Researcher: Which surface does this 66-residue minibinder cover on its target, a PPPDE domain-containing protein from Herpotrichiellaceae?

The target sequence: MATYNVYIAEYISMPIFHNLLYIEFEPGKGRMYHVTGGHNVGWQYETREKDKIDDSIQFYGKHPKGTIAGADLQKVDQICRTVPMPRNQVLYGVPRNKDCRHWVLDALAKMEQQGVFKPSK

The starting binder: MKEQVQHLFDKLVKKAKEEGREEDFFNSAHKKLRKVKPSSKEEQYNLTLDLAKEFFPEDLKDPNFV

In silico complex, binder last:
């Protein structure tokens, strides 16, 4: 049975790196799942194939988080589409708006809850 | 402050792209980040300023750029 490695990938941005869910099918080939935009312009869910993610000039790194069985791979997009967009938040007068990082963690949690994602630690 | 750092960084990326220097810009950013990953707003701003000083020192003299 094929299993695929699941990562949180980071792209260089300031003050916070852009985070995305990356599932690798084979070395140098995989699929990205993320939200783009922001609170001002609105968040959008996007998914696309990504070859050679390590070669992107903005790529900072990827962090292994666990695995998904190949039989469950088609469920990932379906589950991601059900994950709420990041919301505005203020804590003690400081903007603490949720962003792409929170969305990625929420997506992983939902996939784990539904038995699709198997965390490695 | 978060928006201030993001705004400046986005300007730098845009200008680097327009001048065909995007690869050099991110290579320098990679080098700086390998030494220290900034954890505070001040450190993030200083890293962004360091990139601006390295690539666009004359533009920093323009108050509209910063």
């Amino acid at each position: 049975m094929a299993t695929y490695n699941v990562y949180i990938a980071e792209y260089i941005s300031m003050p916070i790196f852009h985070n995305l869910l990356y599932i690798e099918f084979e070395p140098g080939k995989g699929r990205m799942y993320h939200v783009t935009g922001g609170h001002n312009v609105g968040w959008q869910y996007e998914t696309r194939e990504k070859d050679k993610i390590d070669d992107s000039i903005q790529f900072y790194g990827k962090h292994p988080k666990g695995t998904i069985a190949g039989a469950d791979l088609q469920k990932v997009d379906q589950i991601c589409r059900t994950v709420p967009m990041p919301r505005n938040q203020v804590l003690y007068g400081v903007p603490r708006n949720k962003d792409c990082r929170h969305w990625v963690l929420d997506a992983l949690a939902k996939m784990e809850q539904q038995g699709v994602f198997k965390p490695s630690k | 402050m978060k928006e201030q750092v993001q705004h400046l960084f986005d300007k730098l990326v845009k200008k680097a792209k327009e001048e065909g220097r995007e690869e050099d810009f991110f290579n320098s950013a990679h080098k700086k980040l390998r030494k220290v990953k900034p954890s505070s707003k001040e450190e993030q701003y200083n890293l962004t300023l360091d990139l601006a000083k390295e690539f666009f020192p004359e533009d920093l003299k323009d108050p509209n750029f910063v």

Modeller: It covers a largely hydrophobic patch formed by the target's loop from Ile12 to Phe17, its loop around Ile57, Gln58 and Phe59, and the adjoining strand residue Tyr60. All structures and outcomes here are computed from predicted interfaces, not measured. Each trial is compared with the reference, the best design so far.

Researcher: Would p.His30Gly make the binder a stronger or a weaker candidate?

Modeller: Weaker, by the prediction. His30, on the binder's second helix, rests against target Ile12 and hydrogen-bonds to the backbone of target Ile57 and Phe59. Glycine has no side chain to do either job and tends to loosen helices, which may explain why the variant has no reliable placement.

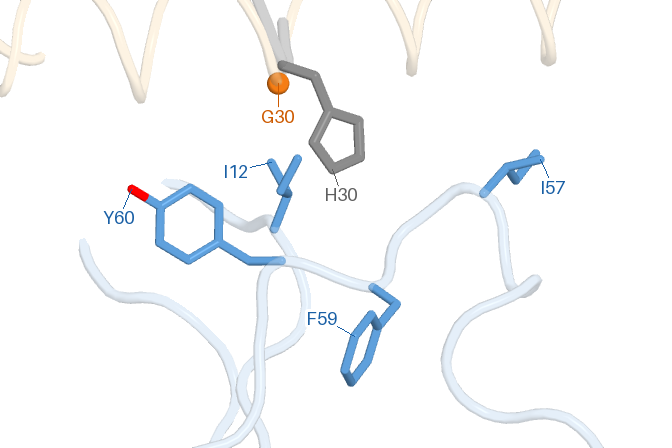
The p.His30Gly variant is laid onto the reference pose near target Ile12, Ile57, Phe59 and Tyr60, with the old residue gray, the new orange and the target blue. Throughout, dashed lines are the polar contacts of just the one model drawn; the description keeps to bonds found in a majority of the models.

Researcher: If we make p.Lys37His, do we lose affinity?

Modeller: No, predicted affinity is kept. Lys37, in a binder loop, only grazes target Tyr60, and histidine makes no consistent contact, so little seems to be at stake. A tie leaves the reference unchanged.

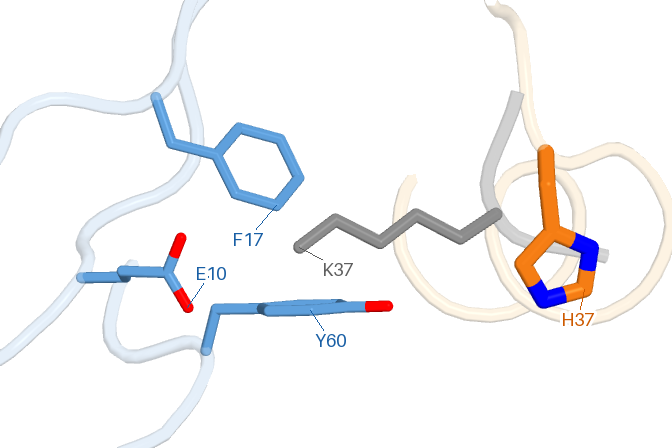
The p.Lys37His replacement is shown with target Glu10, Phe17 and Tyr60.

Researcher: Can I order p.Phe9Glu without worrying about losing binding?

Modeller: No, binding is predicted to drop sharply. Phe9, on the binder's first helix, lies against target Ser13 and Met14. Glutamate puts a charge where the ring covers a partly nonpolar surface, probably a costly exchange, and no dependable binding pose emerges.

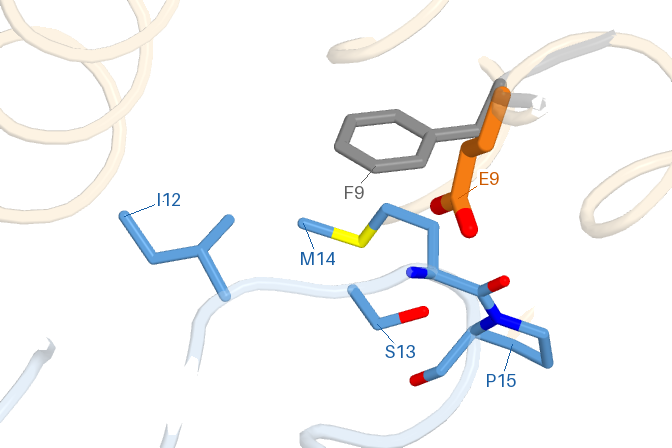
The p.Phe9Glu variant is laid onto the reference pose beside target Ile12, Ser13, Met14 and Pro15.

Researcher: How does binding shift, if at all, with p.Phe9Tyr?

Modeller: It shifts far downward in the prediction. Tyrosine keeps the ring that meets target Ser13 and Met14 and adds only a hydroxyl, yet the pose becomes uncertain. I infer that the site has little room or tolerance for a polar group.

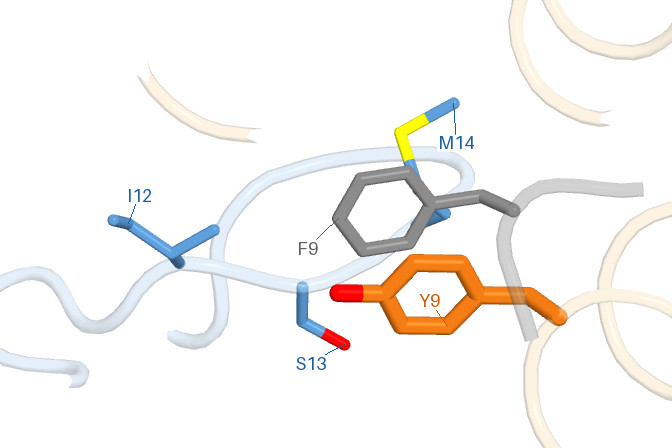
The p.Phe9Tyr replacement appears with target Ile12, Ser13 and Met14.

Researcher: If the binder carried p.Ala29Glu, would binding get stronger?

Modeller: No, it is expected to weaken. Ala29, on the binder's second helix, sets its methyl group against target Ile12. A longer, charged side chain probably fits poorly beside that hydrocarbon, and the variant cannot be placed with confidence.

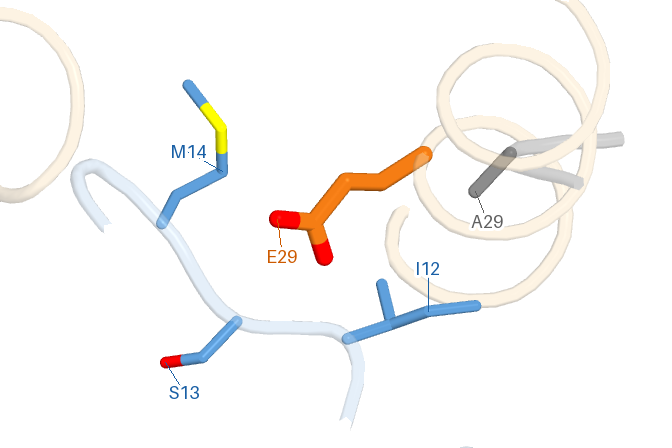
The p.Ala29Glu replacement is drawn with target Ile12, Ser13 and Met14.

Researcher: Is p.Lys41Tyr a stronger or a weaker candidate?

Modeller: Much stronger, the prediction suggests, and it becomes the reference. Lys41, on the binder's third helix, has no lasting target contact, whereas tyrosine lies against target Pro15. Aromatic faces often pair well with proline rings.

Elsewhere, binder Arg34 gains packing and a backbone hydrogen bond with target Tyr60, and target Met14 gains contact with binder Gln44 while losing binder Leu47. The benefit may therefore extend beyond the new ring.

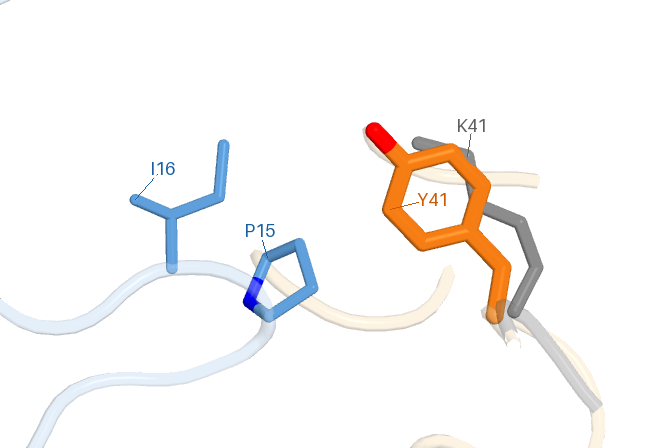
The p.Lys41Tyr replacement is shown with target Pro15 and Ile16.

Researcher: Do we lose affinity with p.Gln6Ile?

Modeller: Yes, predicted affinity falls steeply. In the reference, Gln6 on the binder's first helix only brushes target Met14 and Pro15, yet isoleucine leaves the binder without a convincing pose. Such light contacts don't explain so large a loss.

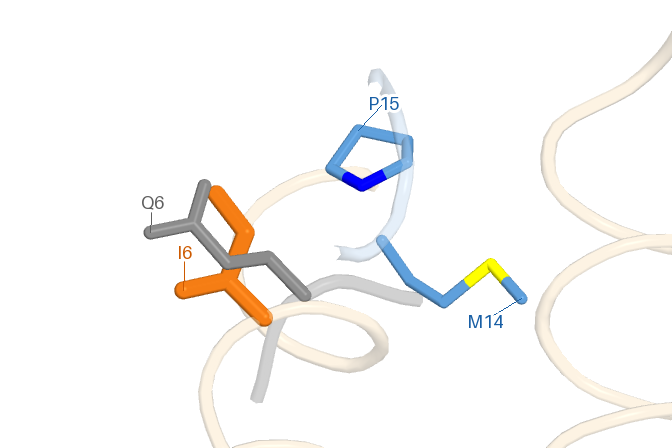
The p.Gln6Ile replacement appears beside target Met14 and Pro15.

Researcher: Could I order p.Val5Tyr and count on keeping binding?

Modeller: No, a large drop is predicted. Val5, on the binder's first helix, fits against target Met14 and Pro15, while tyrosine keeps only Pro15. Binder Lys2 also loses target Pro15, and target Tyr60 loses its packing with binder His30 and its hydrogen bond from binder Arg34.

New contacts, from binder Gln6 to target Ser13 and binder Leu47 to target Met14, don't compensate. The bulky ring probably changes how the whole binder sits.

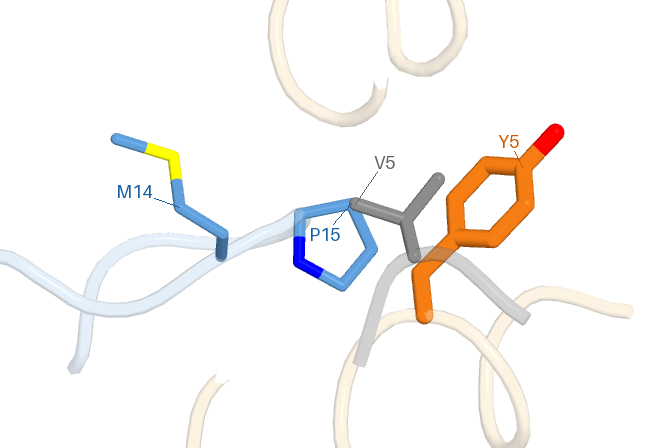
The p.Val5Tyr replacement is drawn with target Met14 and Pro15.

Researcher: Can you tell me whether binding shifts with p.Thr48Leu?

Modeller: Predicted binding shifts upward, and this replacement joins Tyr41 in the reference. Thr48, on the binder's third helix, hardly reaches target Met14, while leucine packs against it. A longer, nonpolar side chain plausibly suits methionine better. The gain comes even though binder His30 loses its hydrogen bond to the backbone of target Ile57.

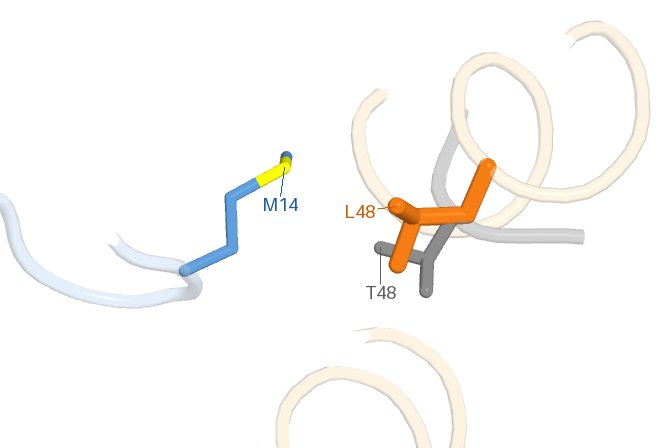
The p.Thr48Leu replacement is shown beside target Met14.

Researcher: Would binding get stronger with p.Glu22Trp?

Modeller: No, it is predicted to weaken greatly. Glu22, on the binder's second helix, leans on target Ile57. Tryptophan is more hydrophobic, but its large, rigid rings may not fit there, and the modelled complex loses its well-defined arrangement.

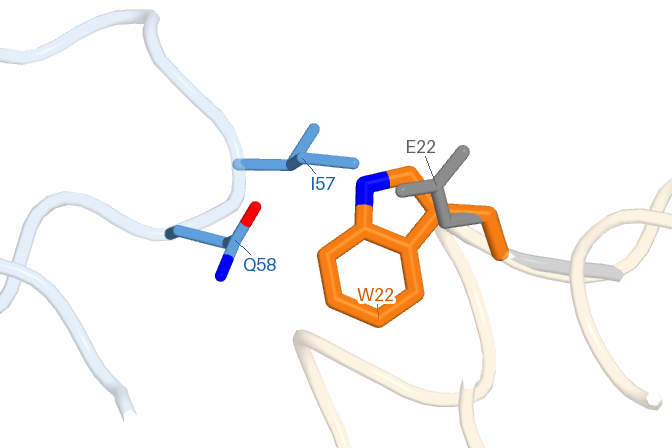
The p.Glu22Trp variant is laid onto the reference pose near target Ile57 and Gln58.

Researcher: Would p.Phe26Ser be a stronger or a weaker candidate?

Modeller: Far weaker, as modelled. From the binder's second helix, Phe26 bridges the target loops, touching Ile12 on one side and Ile57 and Gln58 on the other. Small, polar serine presumably cannot fill that space, and no trustworthy pose remains.

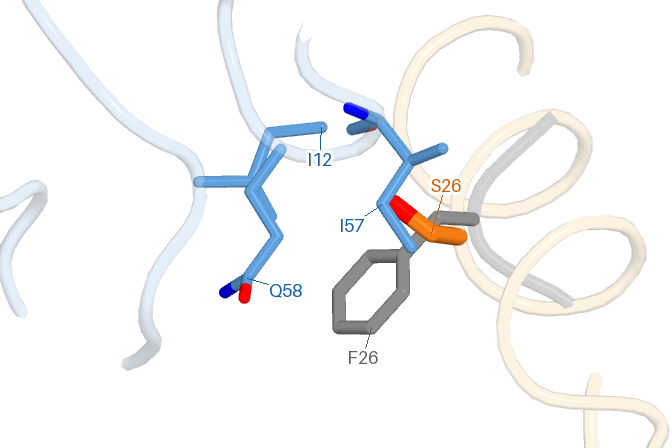
The p.Phe26Ser variant is laid onto the reference pose with target Ile12, Ile57 and Gln58.

Researcher: If we make p.Arg34Lys, does affinity fall?

Modeller: No, computed affinity holds, and the reference keeps arginine. Arg34, on the binder's second helix, lies along target Tyr60 and hydrogen-bonds to its backbone. Lysine preserves the packing without the bond, suggesting that the bond is dispensable.

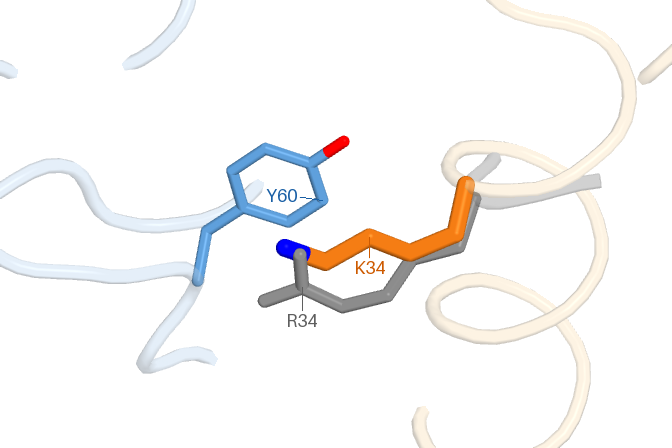
The p.Arg34Lys replacement appears with target Tyr60.

Researcher: Can I order p.Arg34Tyr without risking binding?

Modeller: No, binding is expected to fall a long way. Tyrosine loses arginine's hydrogen bond and scarcely meets target Tyr60. Taken with lysine, this suggests that a long, flexible, positive side chain suits the position better than a rigid ring, though shape and charge aren't separated.

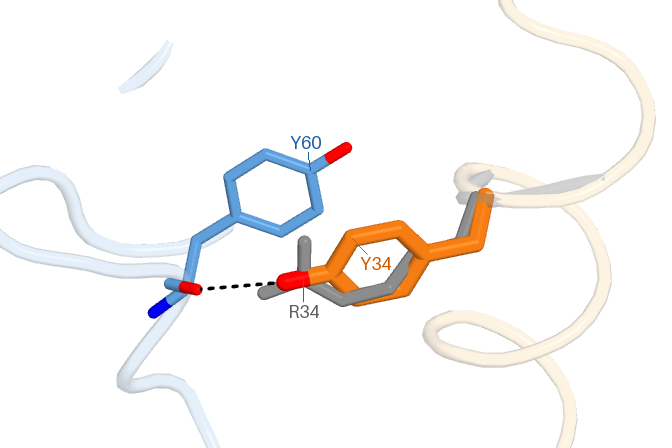
The p.Arg34Tyr replacement is drawn beside target Tyr60.

Researcher: Which way, if either, does binding move with p.His30Arg?

Modeller: Upward, by the prediction, so Arg30 enters the reference. Before the change, binder His30 touches target Ile12 and Tyr60 but no longer makes its original hydrogen bonds. Arginine keeps that packing and bonds to the backbone of target Ile57 and Phe59. Its reach and hydrogen-bond donors likely suit the loop's carbonyl groups, and glycine offers neither.

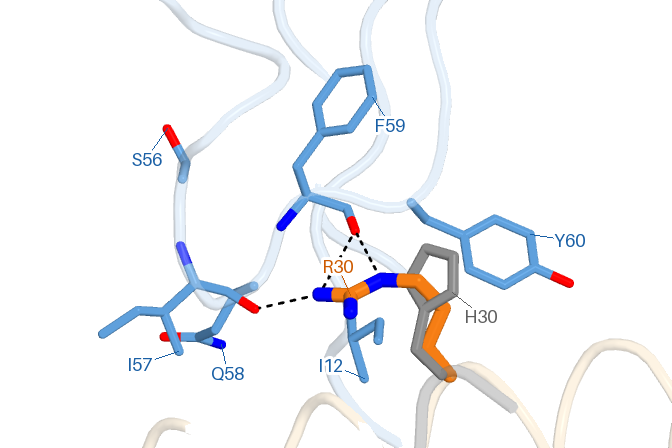
The p.His30Arg replacement is shown with target Ile12 and Ser56 through Tyr60.

Researcher: If the binder carried p.Val5Phe, would it bind more strongly?

Modeller: No, modelled binding weakens. Like valine, phenylalanine contacts target Met14 and Pro15, but binder Tyr41 comes away from that proline and binder Gln44 from that methionine. As with tyrosine here, extra bulk seems to disturb other contacts.

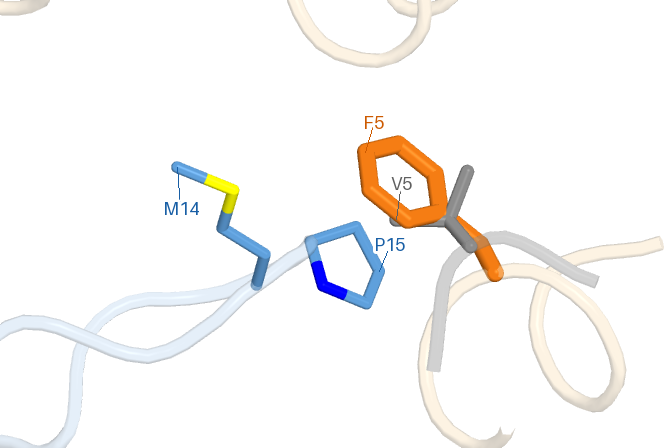
The p.Val5Phe replacement appears with target Met14 and Pro15.

Researcher: Does p.Glu22Val give a stronger or a weaker candidate?

Modeller: Neither; it is predicted to be equivalent and isn't carried forward. Binder Glu22 now only skims target Ile57 and Gln58, and valine settles against Ile57 without clear benefit. The charge appears unnecessary, which points to size as tryptophan's problem.

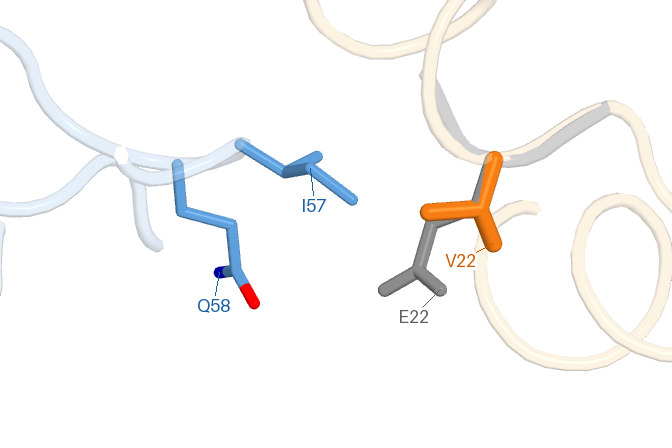
The p.Glu22Val replacement is drawn with target Ile57 and Gln58.

Researcher: Does p.Glu23Ala cost us affinity?

Modeller: No, predicted affinity is about the same, and the reference stands. Glu23, on the binder's second helix, rests on target Ile57, which alanine only just reaches. That contact apparently contributes little.

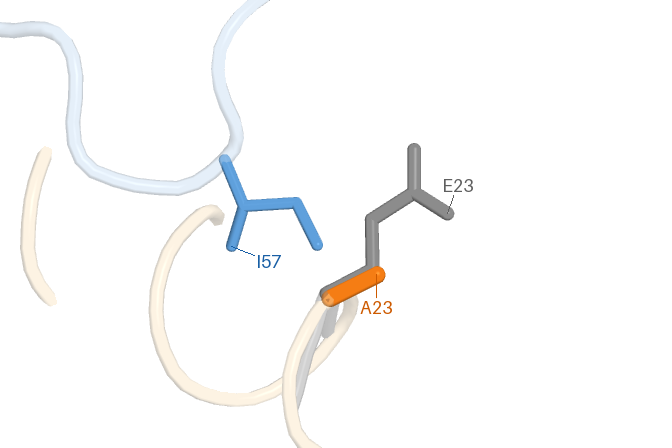
The p.Glu23Ala replacement is shown beside target Ile57.

Researcher: Can I order p.Phe9Gln and expect to keep binding?

Modeller: No, the predicted loss is large. Binder Phe9 now covers target Ile12, Ser13 and Met14, and glutamine yields no reliable pose. Since glutamine is neutral, charge alone cannot explain the losses here. The site seems to need a well-fitted, wholly nonpolar side chain.

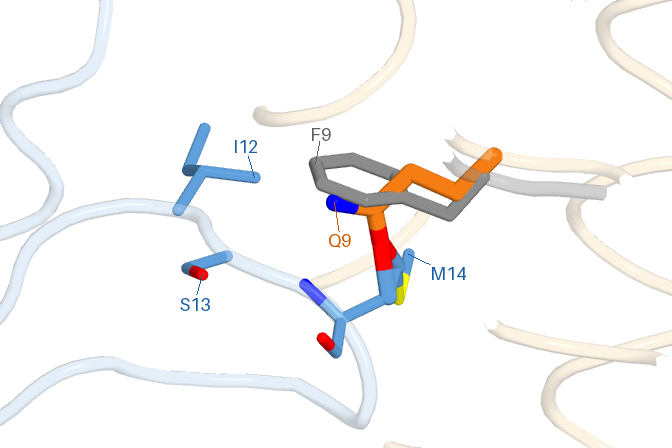
The p.Phe9Gln replacement appears with target Ile12, Ser13 and Met14.

Researcher: How, if at all, does binding shift with p.Leu47Met?

Modeller: It doesn't shift appreciably in the prediction, so leucine stays. Leu47, on the binder's third helix, is back against target Met14 in this reference, and methionine makes the same contact. Their similar size and hydrophobicity probably make them interchangeable.

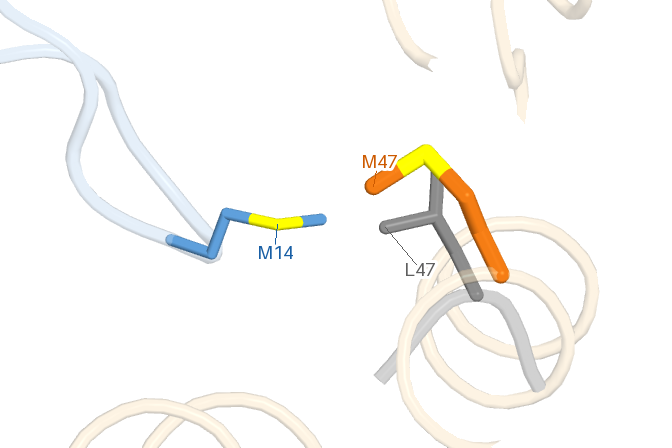
The p.Leu47Met replacement is drawn beside target Met14.

Researcher: Which design is best overall?

Modeller: The one carrying p.Lys41Tyr, p.Thr48Leu and p.His30Arg. It is predicted to bind far better than the start, with a confidently modelled interface.

Its sequence: MKEQVQHLFDKLVKKAKEEGREEDFFNSARKKLRKVKPSSYEEQYNLLLDLAKEFFPEDLKDPNFV

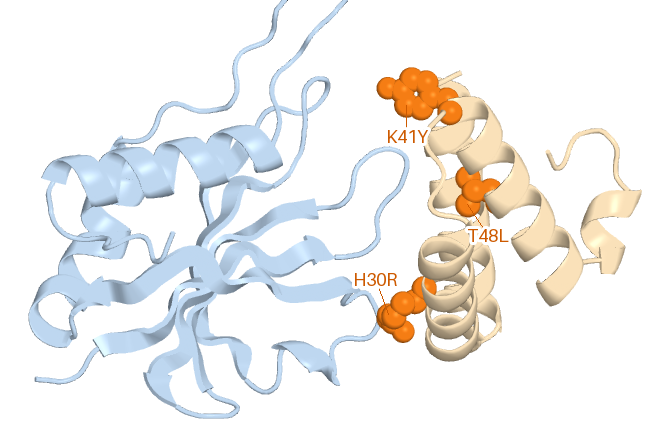
The whole final complex shows the target in pale blue and the binder in pale orange, with binder Arg30, Tyr41 and Leu48 as orange spheres.

Researcher: What does this target want from a binder?

Modeller: The predictions favor closely fitted hydrophobic cover over target Ile12, Met14 and Pro15. On the binder, that means phenylalanine at 9 and 26, compact side chains such as Val5 and Ala29, tyrosine at 41 against the proline, and leucine at 48 against the methionine. For the target's other loop and Tyr60, they favor binder Arg30 to bond with the backbone, and arginine or lysine at 34. Binder Leu33 and Gln44 also sit in the interface, though no trial tests them.

Binder positions 23, 37 and 47 tolerate the replacements tried, and 22 accepts valine. The predictions argue against polar groups at 9, aromatic bulk at 5, 22 or 34, glutamate at 29, very small residues at 26 or 30, and isoleucine in place of Gln6.